Target, a MarR-family DNA-binding transcriptional regulator from Alphaproteobacteria: MVPEERLIQWMEALEAYARDWDKVFEGHPHYFTQEYWYLFVGVVTSAWEGRSLTINAACQMMKTGSARTREDRLKKAVQDGYLLKVRSESDRRTTYVMPSEMLESKIRGHLERTYLRTAEAFLPHQKNGQA
Starting design, a nanobody numbered sequentially from its first residue: QVKLEESGGGLVQAGGSLRLSCAASGSISRNTIMGWFRQAPGKEREFVADIILMISQPYYADSVKGRFTIYRDNYKNTVYLQMNSLKPEDTAVYYCNAEDYEQKKKYWGQGTQVTVSS

Computed backbone of the complex, before any changes:
């Protein structure tokens, strides 16, 4: 059973995570939603894993809204330079959704900062803790 | 400012193999598609294969699937086209192409001749 004090520390880390996201997109509160978290993190991590996403697959990352609402969210992100529509000239002429380098950098920084903050608070220093 | 330099073309007998190379000099983004088009005499330029650099995902024209393989160098902006089981109808000038979706620029190489004799 995890002690309540540890759960409070964990809740504080989650709040810091959320505030970091809001800071990354400061001045752009349109992106403070969970739907854009799903979309941006999903697209960036898919690219890191070497997976391409069609427009429909990218829209499916978001959990709420009609098909049109999801497409409008994606369109806004493309217009604002966070996502790019990339097209191979294959016979299907498929359009893929990729993170821009600006978005990838923002999401990487967000994940690294929040990971390191959490690791410092919750992980022992195994190399140094044995002395 | 980006230049594409093709190499590896030549004369080969049907059933043979060639490897084309395309090196990009200058700065291109990871959101670049690099690939190959070809043009035979009297025909329109046609797509052969490309690869999205960020994810190393290749795509092929139906006419070359199973015979051609496109891949990239992991450490530099170079792509290769391995062409196996070559046929006389593969005879063409092969052009390297790069489309950089961050910079919104397209680049073409000068072309390299591939001739497949029967």
């Amino acid at each position: 059973m995890v002690p309540e004090e540890r759960l409070i520390q964990w809740m504080e880390a989650l709040e810091a995570y959320a505030r970091d996201w809001d800071k990354v997109f400061e001045g752009h509160p349109h992106y403070f939603t969970q739907e854009y978290w799903y979309l941006f993190v999903g697209v960036v991590t898919s690219a890191w894993e070497g997976r391409s996403l069609t427009i429909n697959a990218a829209c499916q990352m978001m959990k709420t809204g009609s098909a049109r609402t999801r497409e409008d969210r994606l369109k806004k992100a493309v217009q604002d330079g966070y996502l790019l529509k990339v097209r191979s000239e294959s016979d299907r002429r498929t359009t893929y959704v990729m993170p821009s380098e600006m978005l990838e950098s923002k999401i990487r920084g967000h994940l690294e900062r929040t990971y390191l903050r959490t690791a410092e608070a919750f992980l022992p220093h195994q190399k140094n803790g044995q002395a | 400012q980006v230049k594409l330099e093709e190499s590896g073309g030549g004369l080969v007998q049907a059933g043979g193999s060639l490897r084309l190379s395309c090196a990009a000099s200058g700065s291109i983004s990871r959101n670049t598609i690099m690939g190959w088009f070809r043009q035979a005499p009297g025909k329109e330029r046609e797509f052969v294969a490309d690869i999205i650099l960020m994810i190393s995902q290749p795509y092929y024209a139906d006419s070359v699937k199973g015979r051609f393989t496109i891949y990239r160098d992991n450490y530099k902006n170079t792509v290769y086209l391995q062409m196996n089981s070559l046929k006389p109808e593969d005879t063409a000038v092969y052009y390297c192409n790069a489309e950089d979706y961050e910079q919104k620029k397209k680049y073409w190489g000068q072309g390299t001749q591939v001739t497949v004799s029967s």

The structures below, and the effects reported for each change, are computed predictions judged at the binding interface, not laboratory measurements.

## N31Y/I52N/E102G

The first mutant changes three binder loops at once. In CDR1, N31 packs on the target's L84 and its side chain hydrogen-bonds to the backbone of P99. In CDR2, I52 makes only light contact with V86, Y96 and M98. In CDR3, E102 packs on L84, S100 and E101 and hydrogen-bonds to the backbone of E101, although its negative charge also sits close to that of E101.

Predicted affinity is far lower, and the starting design remains the best design so far. The model does not settle on a reliable arrangement, so no new contacts can be read. One plausible factor is that glycine leaves position 102 without a side chain, but the three changes cannot be separated.

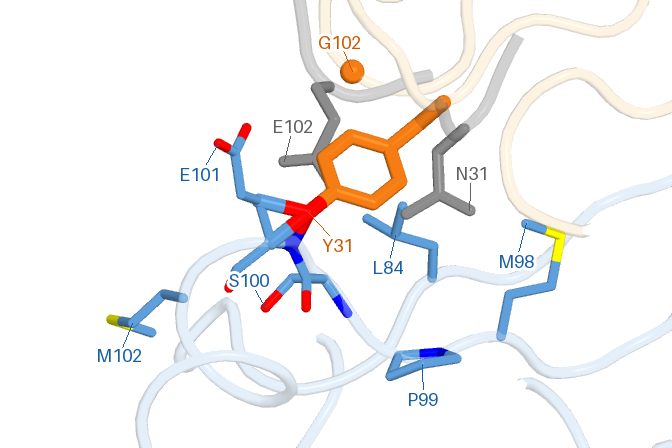
N31Y and E102G near target residues L84, M98, P99, S100, E101 and M102, with old side chains gray, new ones orange and the target blue. Throughout, dashed lines are the polar contacts of just the one model drawn; a bond that most other predictions lack is treated as absent in the text.

## S29F

S29 lies in CDR1 at the edge of the interface, where it only grazes the target's E101. The change replaces a small polar side chain with a large aromatic one.

The mutant is expected to be a weaker binder and is not carried forward. F29 finds no lasting contact with the target. Its neighbors lose theirs: R30 no longer makes its backbone hydrogen bond to E101, and N31 loses both L84 and the P99 backbone. New packing by I52 on Y96, M54 on A47 and I55 on R51 does not make up for this in the prediction. The bulk of phenylalanine probably disturbs CDR1.

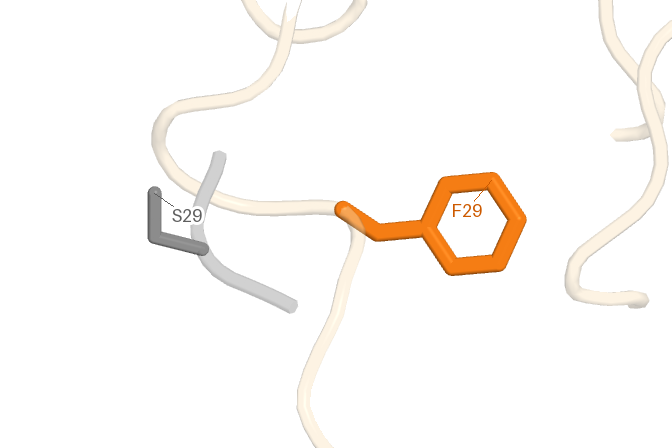
S29F, with the old binder laid onto the new pose; no target residue is close enough to be drawn.

## D50N

D50, in CDR2, packs on the target's S88, hydrogen-bonds to it, and hydrogen-bonds to the backbone of E89. Asparagine is nearly the same size and still polar, but it carries no charge.

This small change brings a large predicted loss, and the best design so far stays as it was. The modelled interface is too uncertain to show what N50 touches. Since size barely changes, the missing negative charge is the likeliest cause.

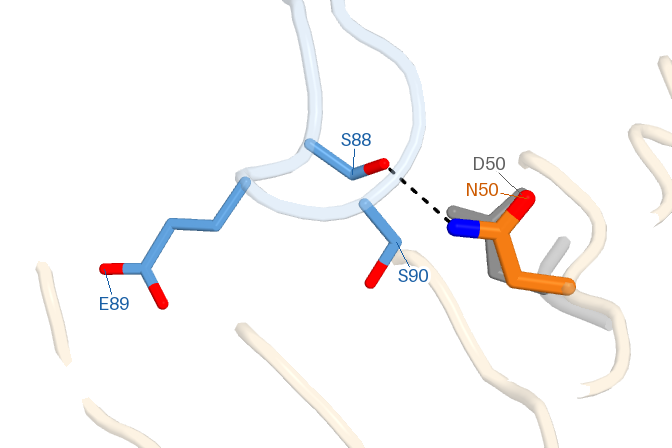
D50N beside target residues S88, E89 and S90.

## E102S

Here E102 in CDR3 is changed alone. As before, it packs on L84, S100 and E101 and hydrogen-bonds to the backbone of E101, with two negative charges close together. Serine is shorter and neutral.

Predicted affinity is higher, and this mutant becomes the best design so far. S102 keeps only its packing on L84. Nearby, N31 now hydrogen-bonds to the backbone of E101 instead of P99, I33 packs on S88 and I52 on M98, while R30 loses its backbone hydrogen bond to E101 and Y101 its packing on K85. Relief of the repulsion between the two acids may explain the gain.

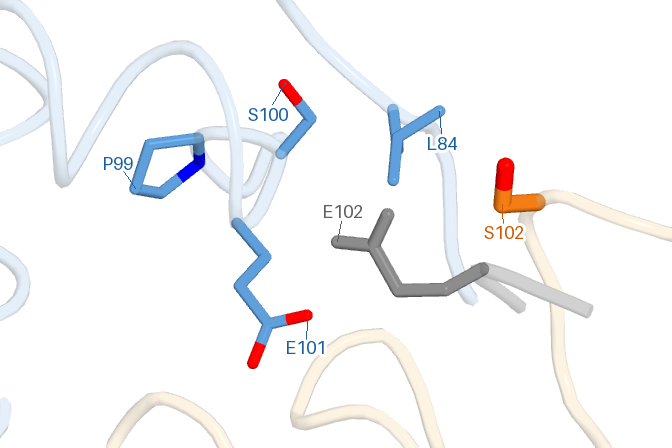
E102S near target residues L84, P99, S100 and E101.

## E99R

E99 sits in CDR3 and has no steady contact with the target. The change swaps a negative side chain for a long, positive one.

The prediction improves again, so E99R joins E102S in the best design so far. The side chain of R99 hydrogen-bonds to the backbone of R87. In CDR1, R30 regains its backbone hydrogen bond to E101 and packs on that residue. A likely contribution is the removal of a negative charge from a region that includes the target's acidic E89.

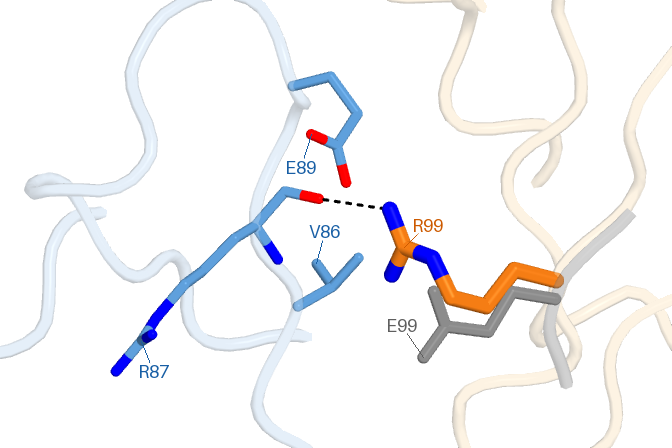
E99R near target residues V86, R87 and E89.

## R30K/N31Y/I55W

This mutant alters two CDR1 residues and one in CDR2. R30 makes a backbone hydrogen bond to E101, packs on it, and forms a salt bridge with E104. N31 packs on L84 and S100 and hydrogen-bonds to the backbones of P99 and E101. I55 fills a patch formed by A47, G50, S52 and M98.

It is expected to be a weaker binder, and the best design so far is kept. K30 retains only the salt bridge. Y31 packs on M98, S100 and E101 and hydrogen-bonds to E104, while W55 spreads over G50, R51, S52, Y96, V97 and M98. These contacts look generous, so they do not explain the loss, nor can it be assigned to one change.

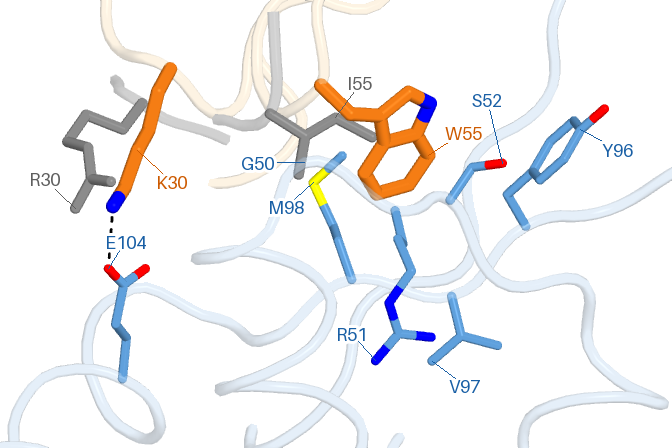
I55W and R30K near target residues G50, R51, S52, Y96, V97, M98 and E104.

## S102E

This change puts glutamate back at position 102 in CDR3, now with R99 present. S102 packs only on L84.

Predicted affinity is lower, and S102 stays. E102 recovers its packing on L84, S100 and E101 and its hydrogen bond to the E101 backbone, but again places like charges close together. R30 loses its packing on E101, and N31 loses S100 and the E101 backbone. Charge repulsion is again a reasonable explanation, since extra contacts alone bring no benefit here.

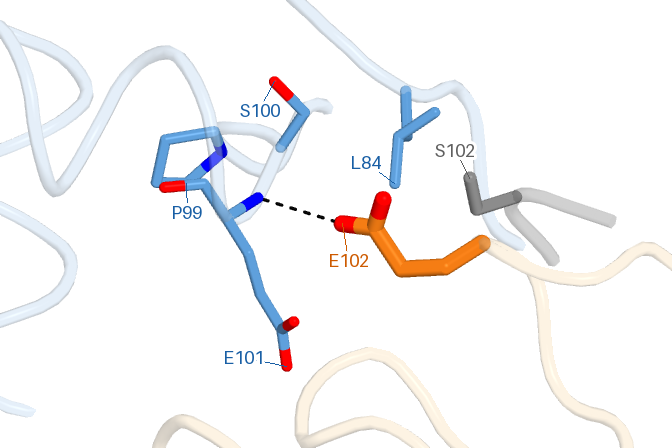
S102E near target residues L84, P99, S100 and E101.

## M54W

M54, in CDR2, packs on the target's M98 and P99. Tryptophan offers a much larger aromatic surface.

The mutant shows a large predicted loss and is set aside. W54 does reach further, packing on A47, M98, P99 and E104, and R99 forms a salt bridge with E89. In CDR1, however, N31 loses S100 and its hydrogen bond to the E101 backbone, and I33 loses S88. The bulk of tryptophan may force this rearrangement, though the contacts do not fully account for so large a drop.

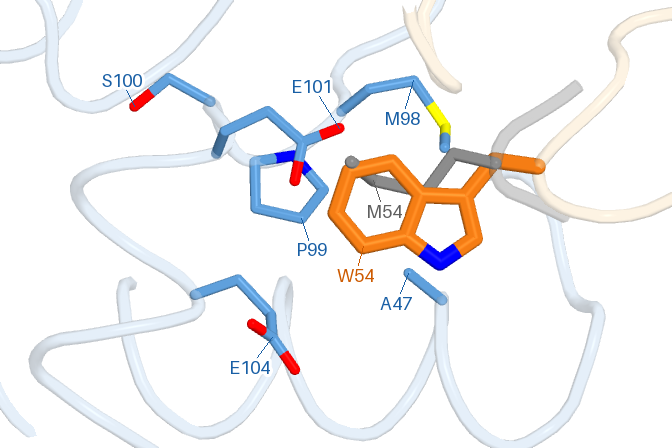
M54W near target residues A47, M98, P99, S100, E101 and E104.

## S29G/N31Q/D50N

Two changes fall in CDR1 and one in CDR2. S29 grazes E101. N31 packs on L84 and S100 and hydrogen-bonds to the backbones of P99 and E101. D50 packs on S88 and hydrogen-bonds to it and to the backbone of E89.

Predicted affinity is far lower, with no change to the best design so far. The complex is modelled too loosely to assign new contacts. Loss of the charge at D50 is a likely contributor, as D50N alone also shows a large predicted loss, but the shares of S29G and N31Q remain unknown.

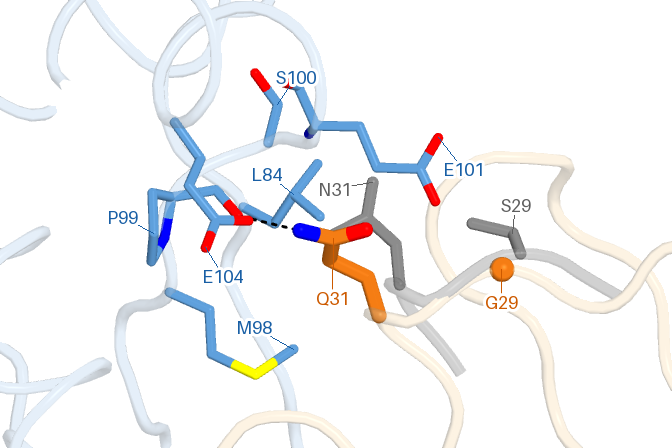
N31Q and S29G near target residues L84, M98, P99, S100, E101 and E104.

## Y101L

Y101, in CDR3, packs on the target's L84, V86 and M98. Leucine keeps the oily character but removes the aromatic ring and hydroxyl.

A large predicted loss follows, and Y101 is retained. L101 packs only on V86. Elsewhere, D50 loses both its hydrogen bond to S88 and its packing there, and I33 also leaves S88; I55 packing on R51 and an R99 salt bridge with E89 do not compensate. Leucine is probably too small to cover the surface that tyrosine fills.

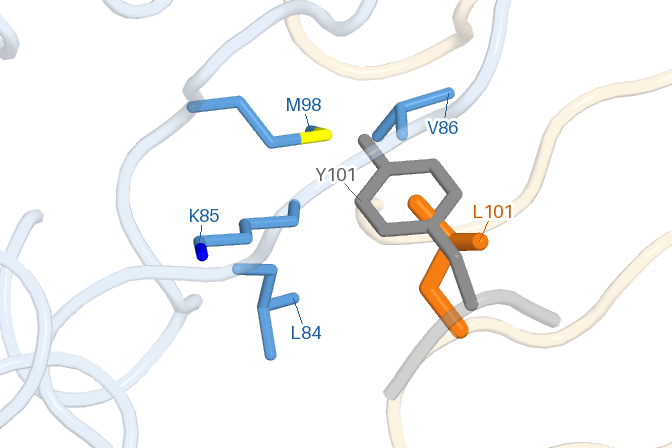
Y101L near target residues L84, K85, V86 and M98.

## N31S/Y101I/S102W

This mutant shortens N31 in CDR1, replaces the aromatic Y101 with a branched aliphatic residue, and enlarges S102, both in CDR3. N31 holds L84, S100 and the backbones of P99 and E101; Y101 covers L84, V86 and M98; S102 packs on L84.

It is expected to be a much weaker binder and is not adopted. S31 only brushes M98, and I101 touches L84 and V86 lightly. W102 hydrogen-bonds to the P99 backbone and packs on S100 and E101, yet R30 loses its contacts with E101 and sits near the like-charged R108. Lost side-chain surface at 31 and 101 may contribute, but the effects are not isolated.

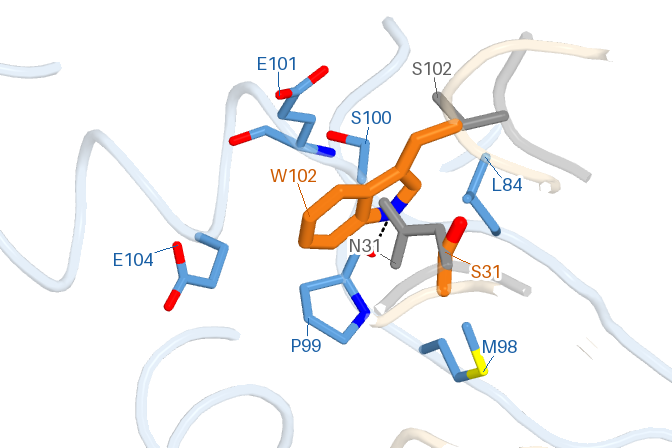
S102W and N31S near target residues L84, M98, P99, S100, E101 and E104, with the old binder laid onto the new pose.

## I33L/I55K/S102A

One residue changes in each CDR. I33 packs on V86 and S88, I55 on A47, G50, S52 and M98, and S102 on L84.

The prediction is far worse, and all three original residues stay. No dependable contacts emerge from the model. Placing a charged lysine where I55 meets the nonpolar A47 and M98 is a plausible cause, though the other two changes may matter as well.

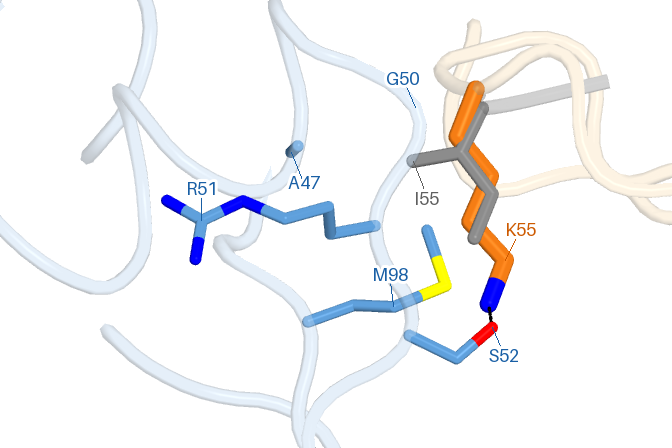
I55K near target residues A47, G50, R51, S52 and M98.

## I33T/M54G/K104D

I33 in CDR1 packs on V86 and S88, and M54 in CDR2 packs on M98 and P99. K104, in CDR3, has no steady contact with the target.

The mutant has lower predicted affinity, and the best design so far is unchanged. T33 hydrogen-bonds to the backbone of R87, G54 only skims A47, G50 and M98, and D104 still touches nothing steadily. R30 gives up its contacts with E101 and E104 for a hydrogen bond to the A47 backbone. Losing the side chain at 54 probably hurts, but no single change can be blamed.

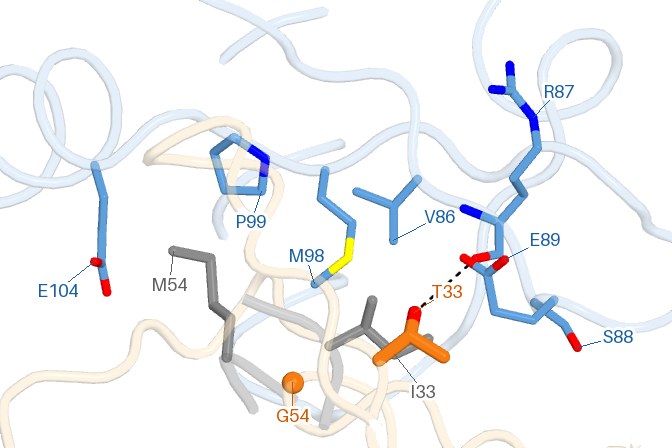
I33T and M54G near target residues V86, R87, S88, E89, M98, P99 and E104.

## D50P

D50 is changed alone once more. Its contacts are the hydrogen bonds to S88 and the E89 backbone, plus packing on S88. Proline has a rigid, nonpolar side chain.

The result is a large predicted loss, so D50 remains. The modelled complex is again too uncertain to describe new contacts. Proline cannot supply the charge or the side-chain hydrogen bonds of aspartate, which is the probable reason.

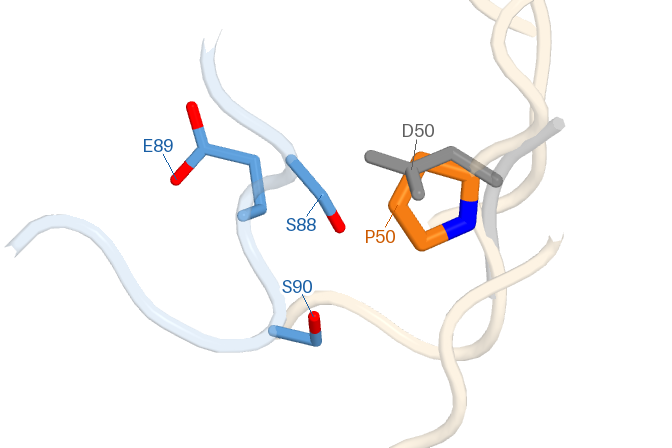
D50P near target residues S88, E89 and S90, with the mutant laid onto the earlier design's pose.

## I33V/M54W/S102E

This mutant trims I33 in CDR1, enlarges M54 in CDR2, and returns glutamate to position 102 in CDR3. Beforehand, I33 packs on V86 and S88, M54 on M98 and P99, and S102 on L84.

Predicted affinity is higher, and the combination becomes the best design so far. V33 touches V86 and R87 only lightly. W54 packs on A47, M98, P99 and E104, while E102 packs on L84, S100 and E101 and hydrogen-bonds to the E101 backbone. M54W and S102E each look worse alone, so their value appears to depend on context. The smaller V33 may make room for this arrangement, but I33V is not tested separately.

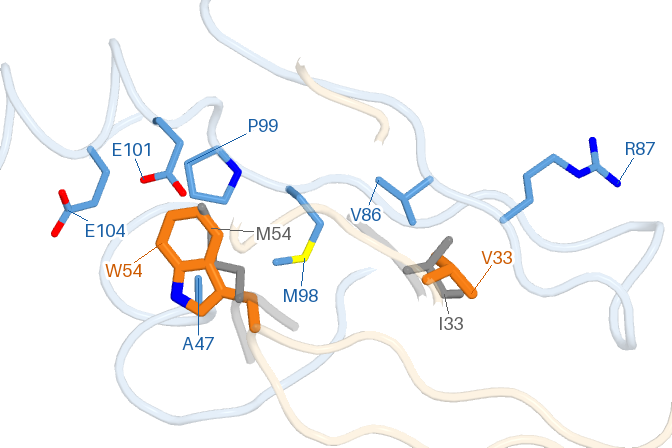
M54W and I33V near target residues A47, V86, R87, M98, P99, E101 and E104.

## R99I

R99, in CDR3, now forms a salt bridge with the target's E89. Isoleucine is shorter and uncharged.

Predicted affinity is essentially unchanged, and R99 is kept. I99 barely reaches E89, so the salt bridge seems to add little in the model. Both residues avoid a negative charge here, which may matter more than the bridge itself.

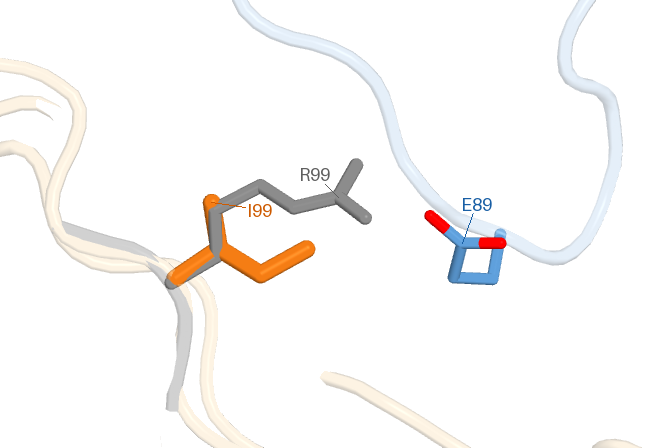
R99I beside target residue E89.

## The final design

The overall best is the I33V/M54W/S102E mutant, which also carries E99R. Compared with the starting design, it differs by I33V, M54W and E99R, since position 102 is glutamate again. It is expected to be a far stronger binder than the start.

Final design: QVKLEESGGGLVQAGGSLRLSCAASGSISRNTVMGWFRQAPGKEREFVADIILWISQPYYADSVKGRFTIYRDNYKNTVYLQMNSLKPEDTAVYYCNARDYEQKKKYWGQGTQVTVSS

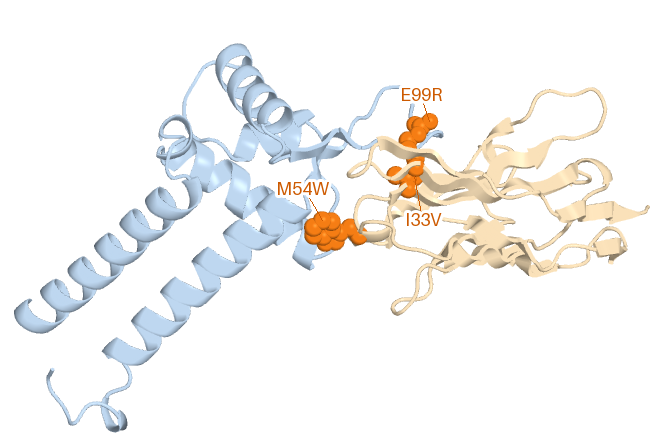
The whole final complex, with the target pale blue, the binder pale orange, and side chains that differ from the start shown as orange spheres.

## What this target favors in a binder

The predictions most clearly favor an aspartate at position 50, facing S88 and the E89 backbone; neither a neutral amide nor proline replaces it. They also favor tyrosine at 101, whose broad aromatic side chain covers the strand around V86, where leucine falls short.

Around A47, M98 and P99, large nonpolar side chains suit the surface. I55 is best left alone, although its replacements are tested only in combinations. Tryptophan at 54 is favored alongside V33 and E102, not by itself. Glutamate at 102 is similarly conditional: it gains contacts but approaches the acidic E101, and serine is preferred in the earlier backgrounds.

In CDR1, N31 and R30 engage the region around P99, E101 and E104. Every replacement tried at 31 accompanies a predicted loss, always with other changes present, so keeping asparagine is the cautious choice. A bulky aromatic at 29 is best avoided. At 99, arginine and isoleucine are predicted to serve about equally, and an acid is less favored near E89.